# Side-chain substitutions in a minibinder against a DUF2147 domain-containing protein

The starting design is a helical minibinder of 91 residues, modelled with its second and third helices lying against strands and loops of the target, a DUF2147 domain-containing protein.

Target sequence: MSNAFLLSFVSFLLFVGNNGHTPTKTNTLAADEMICGKWQNTDKNIIVDVYKEGAEFKAKLVWFNNGEGERAMESWTDKHNPDPALRSRKLLGMNILEKLVYDPETKSWEDGIIYDAQNGRHWNSSARIDKHGELKVKGYWHIKLIGKTMTFNRL

Starting binder sequence: GVEELLKIIDELLDELSALQVDESDPELAVKGRVADFLKELNEEIKEKVKEEAAKGGEKDLKQLEKMVEIAKEENEKLKKEVEELKAKKAQ

Backbone model:
Amino acid sequence: MSNAFLLSFVSFLLFVGNNGHTPTKTNTLAADEMICGKWQNTDKNIIVDVYKEGAEFKAKLVWFNNGEGERAMESWTDKHNPDPALRSRKLLGMNILEKLVYDPETKSWEDGIIYDAQNGRHWNSSARIDKHGELKVKGYWHIKLIGKTMTFNRL
Amino acid sequence: GVEELLKIIDELLDELSALQVDESDPELAVKGRVADFLKELNEEIKEKVKEEAAKGGEKDLKQLEKMVEIAKEENEKLKKEVEELKAKKAQ
Repeated sequence: MSNAFLLSFVSFLLFVGNNGHTPTKTNTLAADEMICGKWQNTDKNIIVDVYKEGAEFKAKLVWFNNGEGERAMESWTDKHNPDPALRSRKLLGMNILEKLVYDPETKSWEDGIIYDAQNGRHWNSSARIDKHGELKVKGYWHIKLIGKTMTFNRL
Repeated sequence: GVEELLKIIDELLDELSALQVDESDPELAVKGRVADFLKELNEEIKEKVKEEAAKGGEKDLKQLEKMVEIAKEENEKLKKEVEELKAKKAQ
């Protein structure tokens, strides 16, 4: 069955394109798109939405727990940004991860940039999904030896 | 060598600790946070230098030397930016 499926899979892709695909949850086609979707960090105080734009992957901050409970997330701004023109922009909906590109040899997303709004600073970034399905996002300074990893669970 | 590299890192940490910024001024407060960030990075670089030296990781030590050079450039950039802000605000 699986060998016949693989052979038919090649031919099927050449025929299929556009025949009104139903959205399916199988995700059998796009290894690079496995990072996409909503992820919550293990401290459960951030949710990001990872999405593909062209050949690059980005992540928007879509929810965070600010400890204030009732101050609206929409009122928090990027006030620590070193560029004064950017300080009034809202944290909610901001791309905190950008420029990631999938590397099929390592099965990871590489060469990204992560923004740390707490100190107004960018880091280099890479990401991978481990064997347990957890997303590991590493922010590093120039080389991966100097960096920190955040762990996210898929929502 | 390693001893000289650690001395350089300690000097960078001392430079950052000596940097005085008026925390009540929003622009200078940002620079204070950058200094705190650079302190954390230099401490991590220092610990990695010790670890790699202990296990004979010569390639990683060479990468860490380059990181110390970059850290020195970051200190100079921050000091210059603070000096410029203070001069602008003094007139």

Nothing here is measured: all structures and binding effects are computational predictions.

On binder helix 2, Arg33 rests on target His80, Phe37 on target Arg121 and Trp123, and Leu41 on target Trp123 and Trp141. Binder Glu44, Ile45 and Lys48 continue along the largely nonpolar target stretch from Trp141 to Gly147. Helix 3 meets the same stretch through binder Asp60, Gln63, Leu64, Met67, Ile70 and Ala71, while binder Glu74 forms a salt bridge with target Arg121.

Each candidate is made from, and compared with, the parent sequence, meaning the best design so far.

## 1. E74W

The E74W variant is predicted to bind the target less strongly than the parent sequence. Binder Glu74, on helix 3, pairs with target Arg121 and lies against target Trp141. Tryptophan offers more surface but no negative charge, so losing the salt bridge is a plausible cost. The variant cannot be placed reliably on the target, which leaves its own contacts unknown.

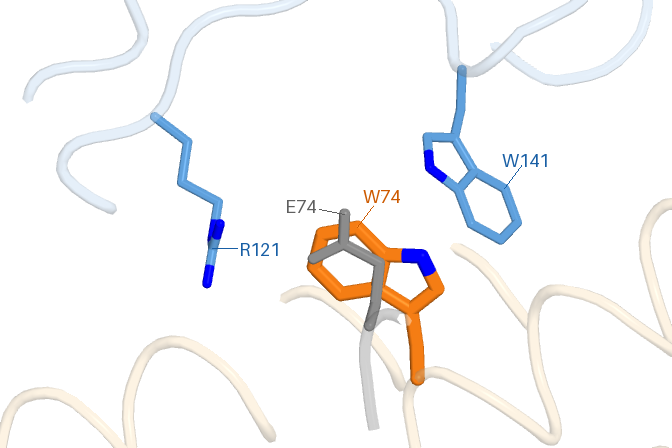
Binder E74W beside target Arg121 and Trp141, with the old side chain gray, the new one orange and target residues blue. Throughout, dashed lines are the polar contacts of just the one model drawn; a bond that most other predictions lack is treated as absent in the text.

## 2. L41A/M67H

If L41A/M67H is introduced, the computed verdict for binding is impairment. Binder Leu41 covers target Trp123 and Trp141, and binder Met67 lies along target Trp141, His142 and Ile143. Alanine removes most of one nonpolar side chain, and histidine makes the other more rigid and polar. Either could loosen the packing around Trp141, but their effects cannot be separated, and no dependable complex emerges.

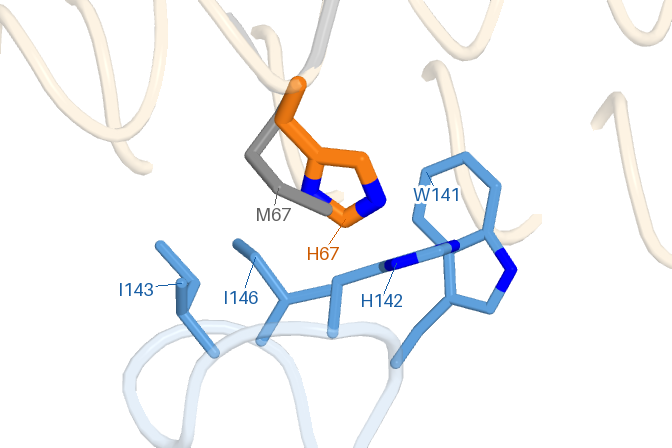
Binder M67H, overlaid on the parent's pose, with target Trp141, His142, Ile143 and Ile146.

## 3. K48F

Taken on its own, K48F appears to disfavor binding in the prediction. Binder Lys48, on helix 2, leans on target Leu145 and Ile146, a reminder that lysine has a hydrocarbon stem beneath its charge. Phenylalanine might seem a natural match for those neighbors, yet a rigid ring may fit less well than a flexible chain. The variant's position is too uncertain to confirm this.

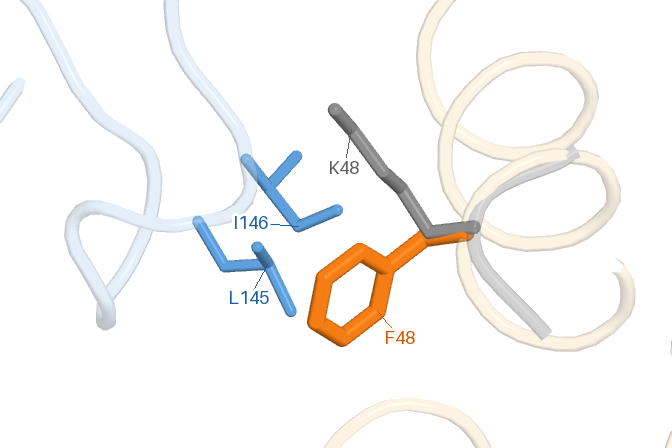
Binder K48F, overlaid on the parent's pose, with target Leu145 and Ile146.

## 4. I45D/M67F

Predicted affinity after I45D/M67F stands below that of the parent sequence. Binder Ile45 sits against target Trp141 and Ile146, where aspartate would probably have to shed water without gaining a charged partner. Phenylalanine at binder position 67 may also follow target Trp141, His142 and Ile143 less easily than methionine does. With both changed together and no trustworthy pose, neither can be singled out.

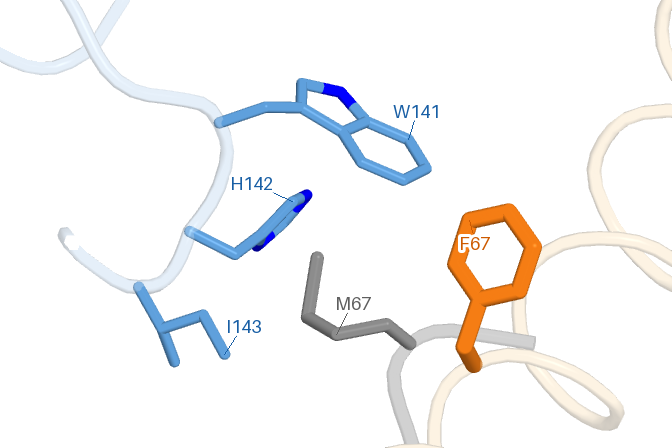
Binder M67F, overlaid on the parent's pose, with target Trp141, His142 and Ile143.

## 5. E44H/K48Y

The E44H/K48Y variant is expected to bind less strongly than the parent sequence. Binder Glu44 touches target Ile146 and hydrogen-bonds to the backbone of target Gly147, while binder Lys48, one turn along, meets target Leu145 and Ile146. Both flexible chains become rings, and the model settles on no clear arrangement. The result echoes K48F, although the histidine may contribute too.

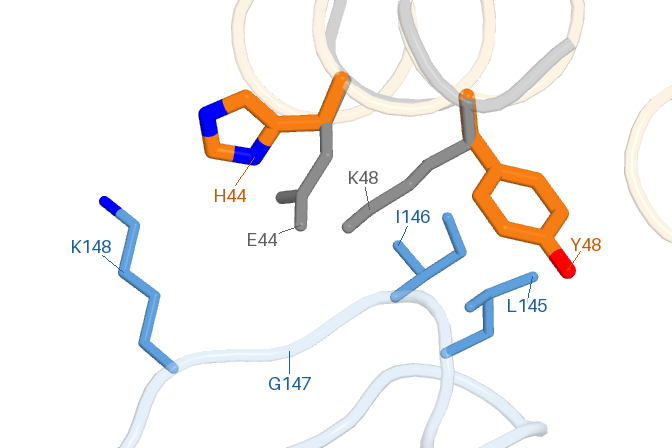
Binder E44H/K48Y, overlaid on the parent's pose, with target Leu145, Ile146, Gly147 and Lys148.

## 6. M67Q

If M67Q is introduced, the predicted verdict for binding is essentially no change. Binder Met67 reaches target Trp141, His142 and Ile143, whereas glutamine, similar in length but polar, keeps only Ile143. Methionine's contacts with the aromatic rings therefore seem dispensable in this background. The substitution brings no advantage and is not kept.

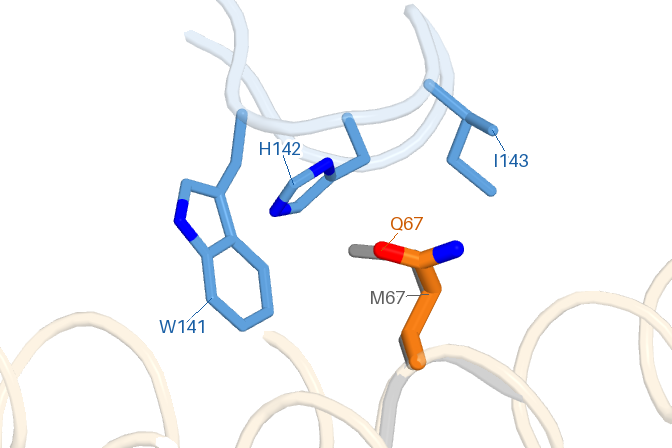
Binder M67Q with target Trp141, His142 and Ile143, the parent overlaid on the new pose.

## 7. E27Q/F37D

Taken as a pair, E27Q/F37D appears roughly binding-neutral in the model. Binder Glu27, on helix 2, only grazes target Arg87, and Gln27 has no lasting contact. At binder position 37, aspartate gives up target Trp123, stays against target Arg121 and adds target Asn119. A carboxylate near these polar residues may offset the lost aromatic packing, though no salt bridge is seen. The parent sequence is retained.

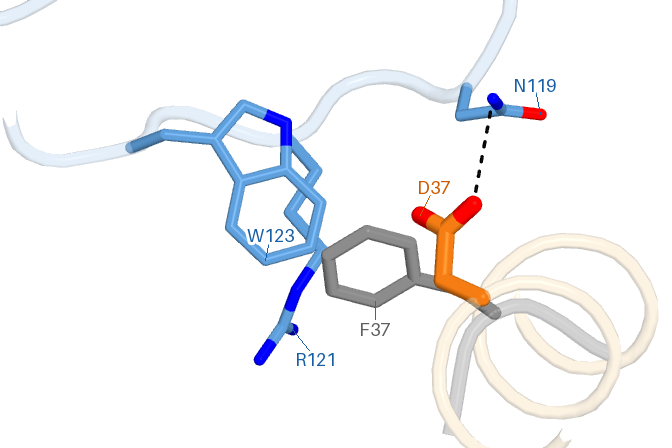
Binder F37D with target Asn119, Arg121 and Trp123.

## 8. L41Y/A90K

Computed affinity after L41Y/A90K stands below that of the parent sequence. Binder Ala90, late in helix 3, makes no persistent contact with the target, so suspicion falls on binder position 41. Tyrosine may be too bulky for the space leucine fills against target Trp123 and Trp141. This remains an inference, since L41Y is not tested alone and the variant has no reliable placement.

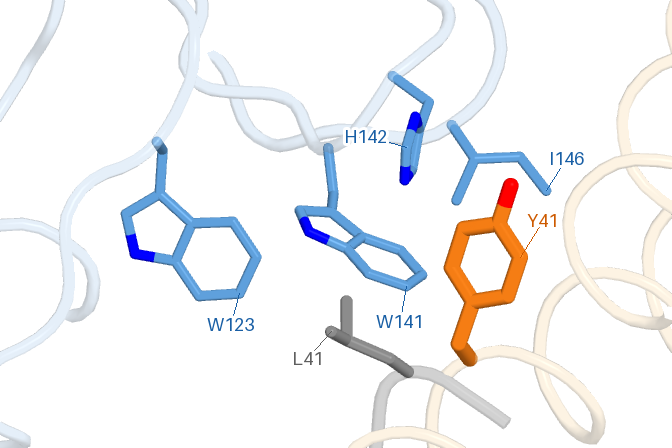
Binder L41Y with target Trp123, Trp141, His142 and Ile146.

## 9. F37H/E74V

The F37H/E74V variant is predicted to bind far less strongly than the parent sequence. Binder Phe37 and Glu74 both engage target Arg121, one by packing and the other by charge. Histidine is a smaller, more polar ring, and valine cannot form a salt bridge. Disturbing both partners of that arginine could explain the large drop, but the bound arrangement is unresolved.

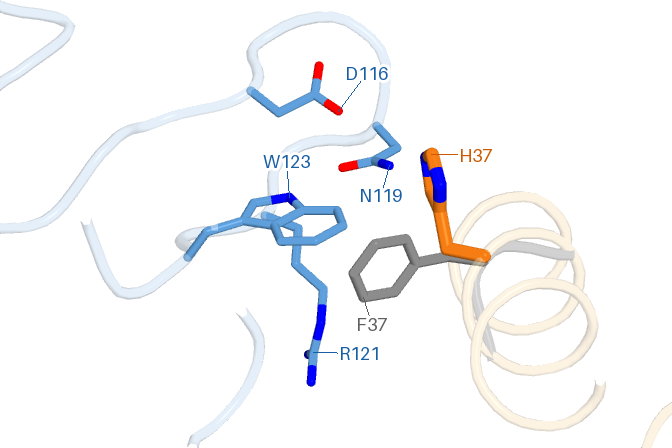
Binder F37H, overlaid on the parent's pose, with target Asp116, Asn119, Arg121 and Trp123.

## 10. I45E

If I45E is introduced, binding is expected to be impaired. Binder Ile45 offers a nonpolar surface to target Trp141 and Ile146, and glutamate puts a charge in its place. No convincing pose results, but this time position 45 changes alone. In agreement with I45D/M67F, an acid seems poorly suited to this hydrophobic patch.

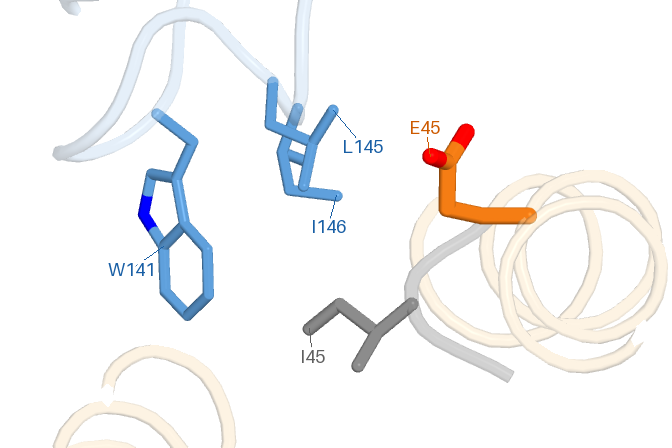
Binder I45E, overlaid on the parent's pose, with target Trp141, Leu145 and Ile146.

## 11. L41I

Taken on its own, L41I appears to favor predicted binding greatly. Binder Ile41 meets target Trp123 and Trp141, just as leucine does. The differences lie nearby: binder Phe37 gains contact with Trp141, while binder Ile45 and Glu74 lose theirs.

Isoleucine has the same volume as leucine but branches closer to the backbone, which may let the helix settle differently against the tryptophans. The contacts alone do not explain so large a gain. This variant becomes the parent sequence.

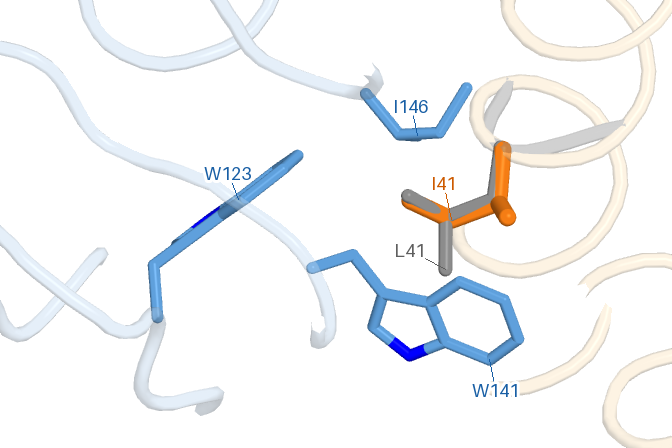
Binder L41I with target Trp123, Trp141 and Ile146, the previous parent overlaid on the new pose.

## 12. E44M/L64I

Modelled affinity after E44M/L64I stands far above that of the parent sequence. In the L41I parent, binder Glu44 touches target Ile146 and forms a salt bridge with target Lys148. Methionine gives up the charge and spreads across target Trp123, Ile146, Gly147 and Lys148. On helix 3, binder Ile64 keeps target Leu145 but loses Ile146.

Elsewhere, binder Glu27 gains a salt bridge with target Arg87, and binder Arg33 and Val34 reach target Asn119 and Arg121, respectively. Broader nonpolar packing at position 44 is a plausible cause, although this candidate cannot divide the credit. Both substitutions join L41I in the parent sequence.

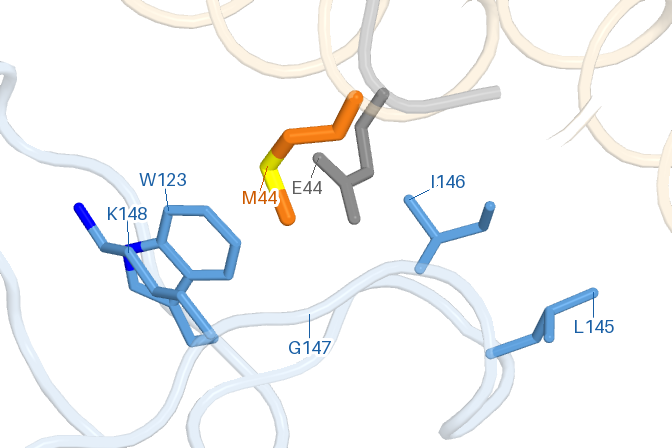
Binder E44M with target Trp123, Leu145, Ile146, Gly147 and Lys148.

## 13. E27V/E40F

The E27V/E40F variant is computed to bind far less strongly than the parent sequence. Binder Glu27 pairs with target Arg87, and binder Glu40, also on helix 2, pairs with target Lys148 while touching target Trp123. Val27 has no stable contact, and Phe40 keeps its neighbors without the charge pairing. Binder Arg33 and Phe37 also lose target Asn119. The missing salt bridges probably matter, though their separate shares are unknown.

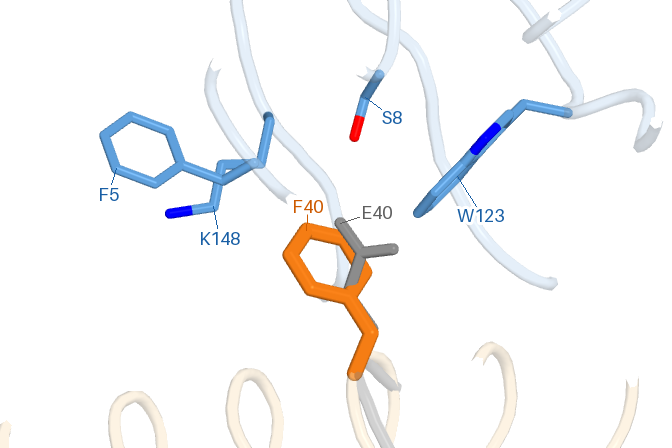
Binder E40F with target Phe5, Ser8, Trp123 and Lys148, the parent overlaid on the new pose.

## 14. V30W

If V30W is introduced, the modelled verdict for binding is impairment. Binder Val30, on helix 2, rests on target His80, whereas tryptophan reaches target Pro82, Asn119 and Gly120 instead. Meanwhile, binder Glu27 loses its salt bridge to target Arg87, and binder Val34 leaves target Arg121. The large ring seems to make its contacts at its neighbors' expense.

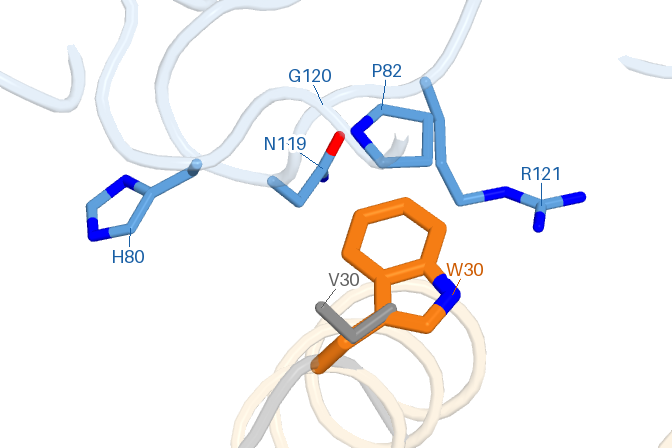
Binder V30W with target His80, Pro82, Asn119, Gly120 and Arg121, the parent overlaid on the new pose.

## 15. M44S

Taken on its own, M44S appears to disfavor predicted binding severely. Binder Met44 spans target Trp123, Ile146, Gly147 and Lys148, but the short, polar serine merely brushes Ile146 and Gly147. Target Arg87 loses its salt bridge with binder Glu27 and now lies near the like charge of binder Arg33, while binder Val34 loses target Arg121. This single substitution shows that position 44 matters, perhaps because methionine helps seat the whole helix.

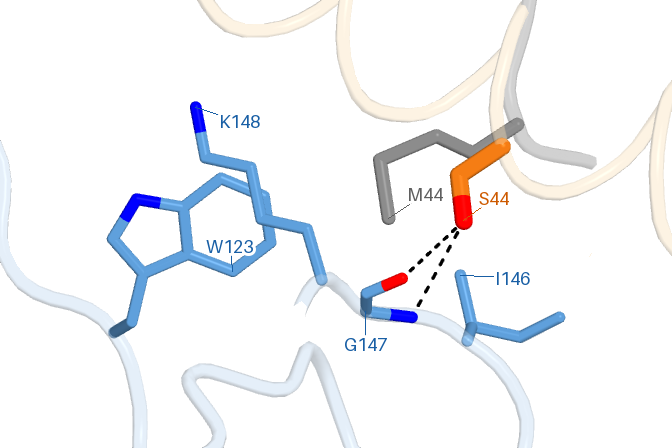
Binder M44S with target Trp123, Ile146, Gly147 and Lys148.

## 16. F37T/K48W

Expected affinity after F37T/K48W stands far below that of the parent sequence. Binder Phe37 covers target Asn119, Arg121, Trp123 and Trp141, of which threonine retains only Trp123. Tryptophan at binder position 48 keeps target Leu145 but exchanges target Ile146 for Ile143. Binder Glu40 and Met44 also part from Trp123, and binder Asp60 from Leu145. Lost bulk at one site and added bulk at the other may both disturb the fit.

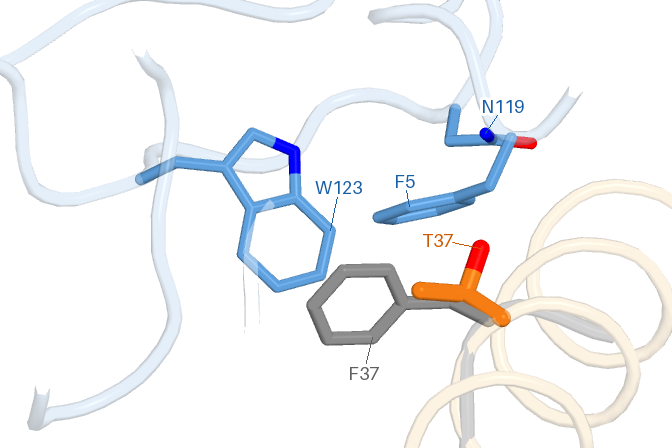
Binder F37T with target Phe5, Asn119 and Trp123, the parent overlaid on the new pose.

## 17. V30A/M44E

The V30A/M44E variant is predicted to bind far less strongly than the parent sequence. Binder Ala30 no longer holds target His80, and binder Glu44 only skims target Ile146, Gly147 and Lys148, missing Trp123. The links from binder Glu27 to target Arg87 and from binder Val34 to target Arg121 disappear again. Glutamate is nearly as long as methionine, which suggests that nonpolar character matters as well as reach, although V30A may share the blame.

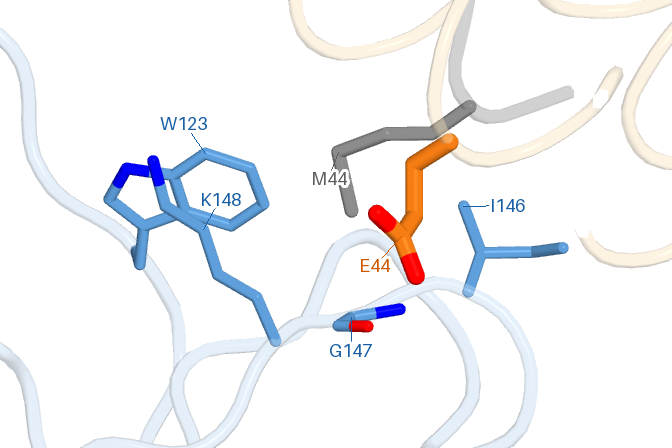
Binder M44E with target Trp123, Ile146, Gly147 and Lys148.

## 18. F37I

If F37I is introduced, the computed verdict for binding is severe impairment. Binder Ile37 keeps target Arg121 and Trp123 but lacks phenylalanine's reach to target Asn119 and Trp141. Binder Ile45 regains Trp141, yet binder Glu27 loses its pairing with target Arg87 and binder Arg33 loses Asn119. Hydrophobicity alone seems insufficient here. The neutral result for E27Q/F37D comes from the starting background, so the ring's value may depend on the surrounding fit.

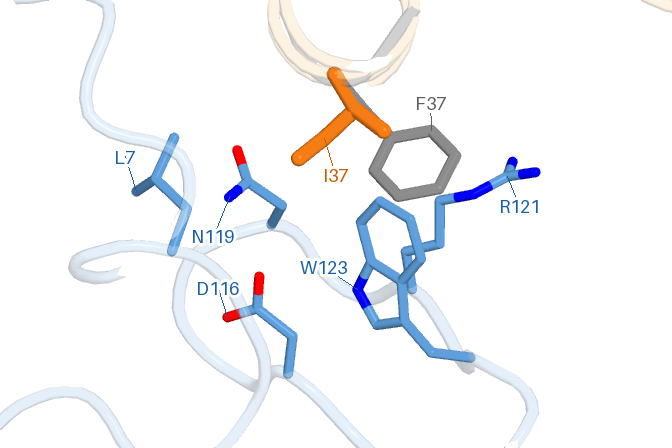
Binder F37I with target Leu7, Asp116, Asn119, Arg121 and Trp123, the parent overlaid on the new pose.

## The best design and what the target favors

The best design is candidate 12, which carries L41I/E44M/L64I. It is predicted to bind far better than the starting design, and its interface is modelled with confidence.

Final binder sequence: GVEELLKIIDELLDELSALQVDESDPELAVKGRVADFLKEINEMIKEKVKEEAAKGGEKDLKQIEKMVEIAKEENEKLKKEVEELKAKKAQ

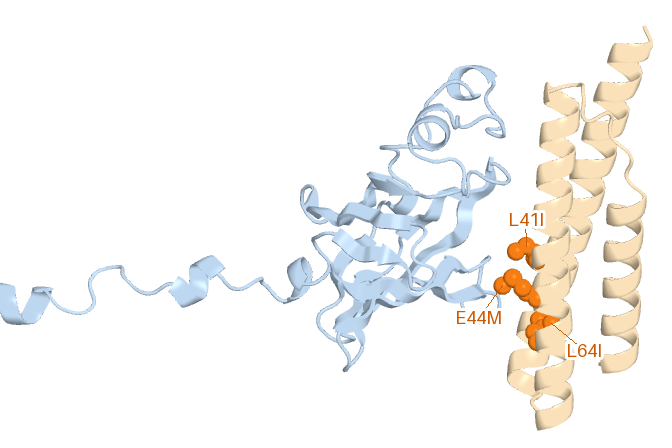
The whole final complex, with the target pale blue, the binder pale orange and the side chains that differ from the start as orange spheres.

The predictions favor a nonpolar ridge on binder helix 2, laid across target Trp123, Trp141 and Ile146. It works best with an aromatic phenylalanine at position 37, a compact, branched isoleucine at 41, a long, flexible methionine at 44 and a nonpolar residue such as isoleucine at 45.

Around this ridge, the favored design has acids at binder positions 27, 40 and 74, facing target Arg87, Lys148 and Arg121, respectively. It also keeps the modest binder Val30 against target His80 and the flexible binder Lys48 against target Leu145 and Ile146. On helix 3, position 67 tolerates glutamine in the starting background, and the separate value of Ile64 is unknown.

The predictions argue against an acid at binder position 45, bulky rings at 30 or 48, and a short or polar residue at 44. They also disfavor replacing Phe37 once the ridge is in place. Removing the salt-bridging acids or greatly changing the size of residue 41 looks unfavorable too, though that evidence comes mostly from paired substitutions.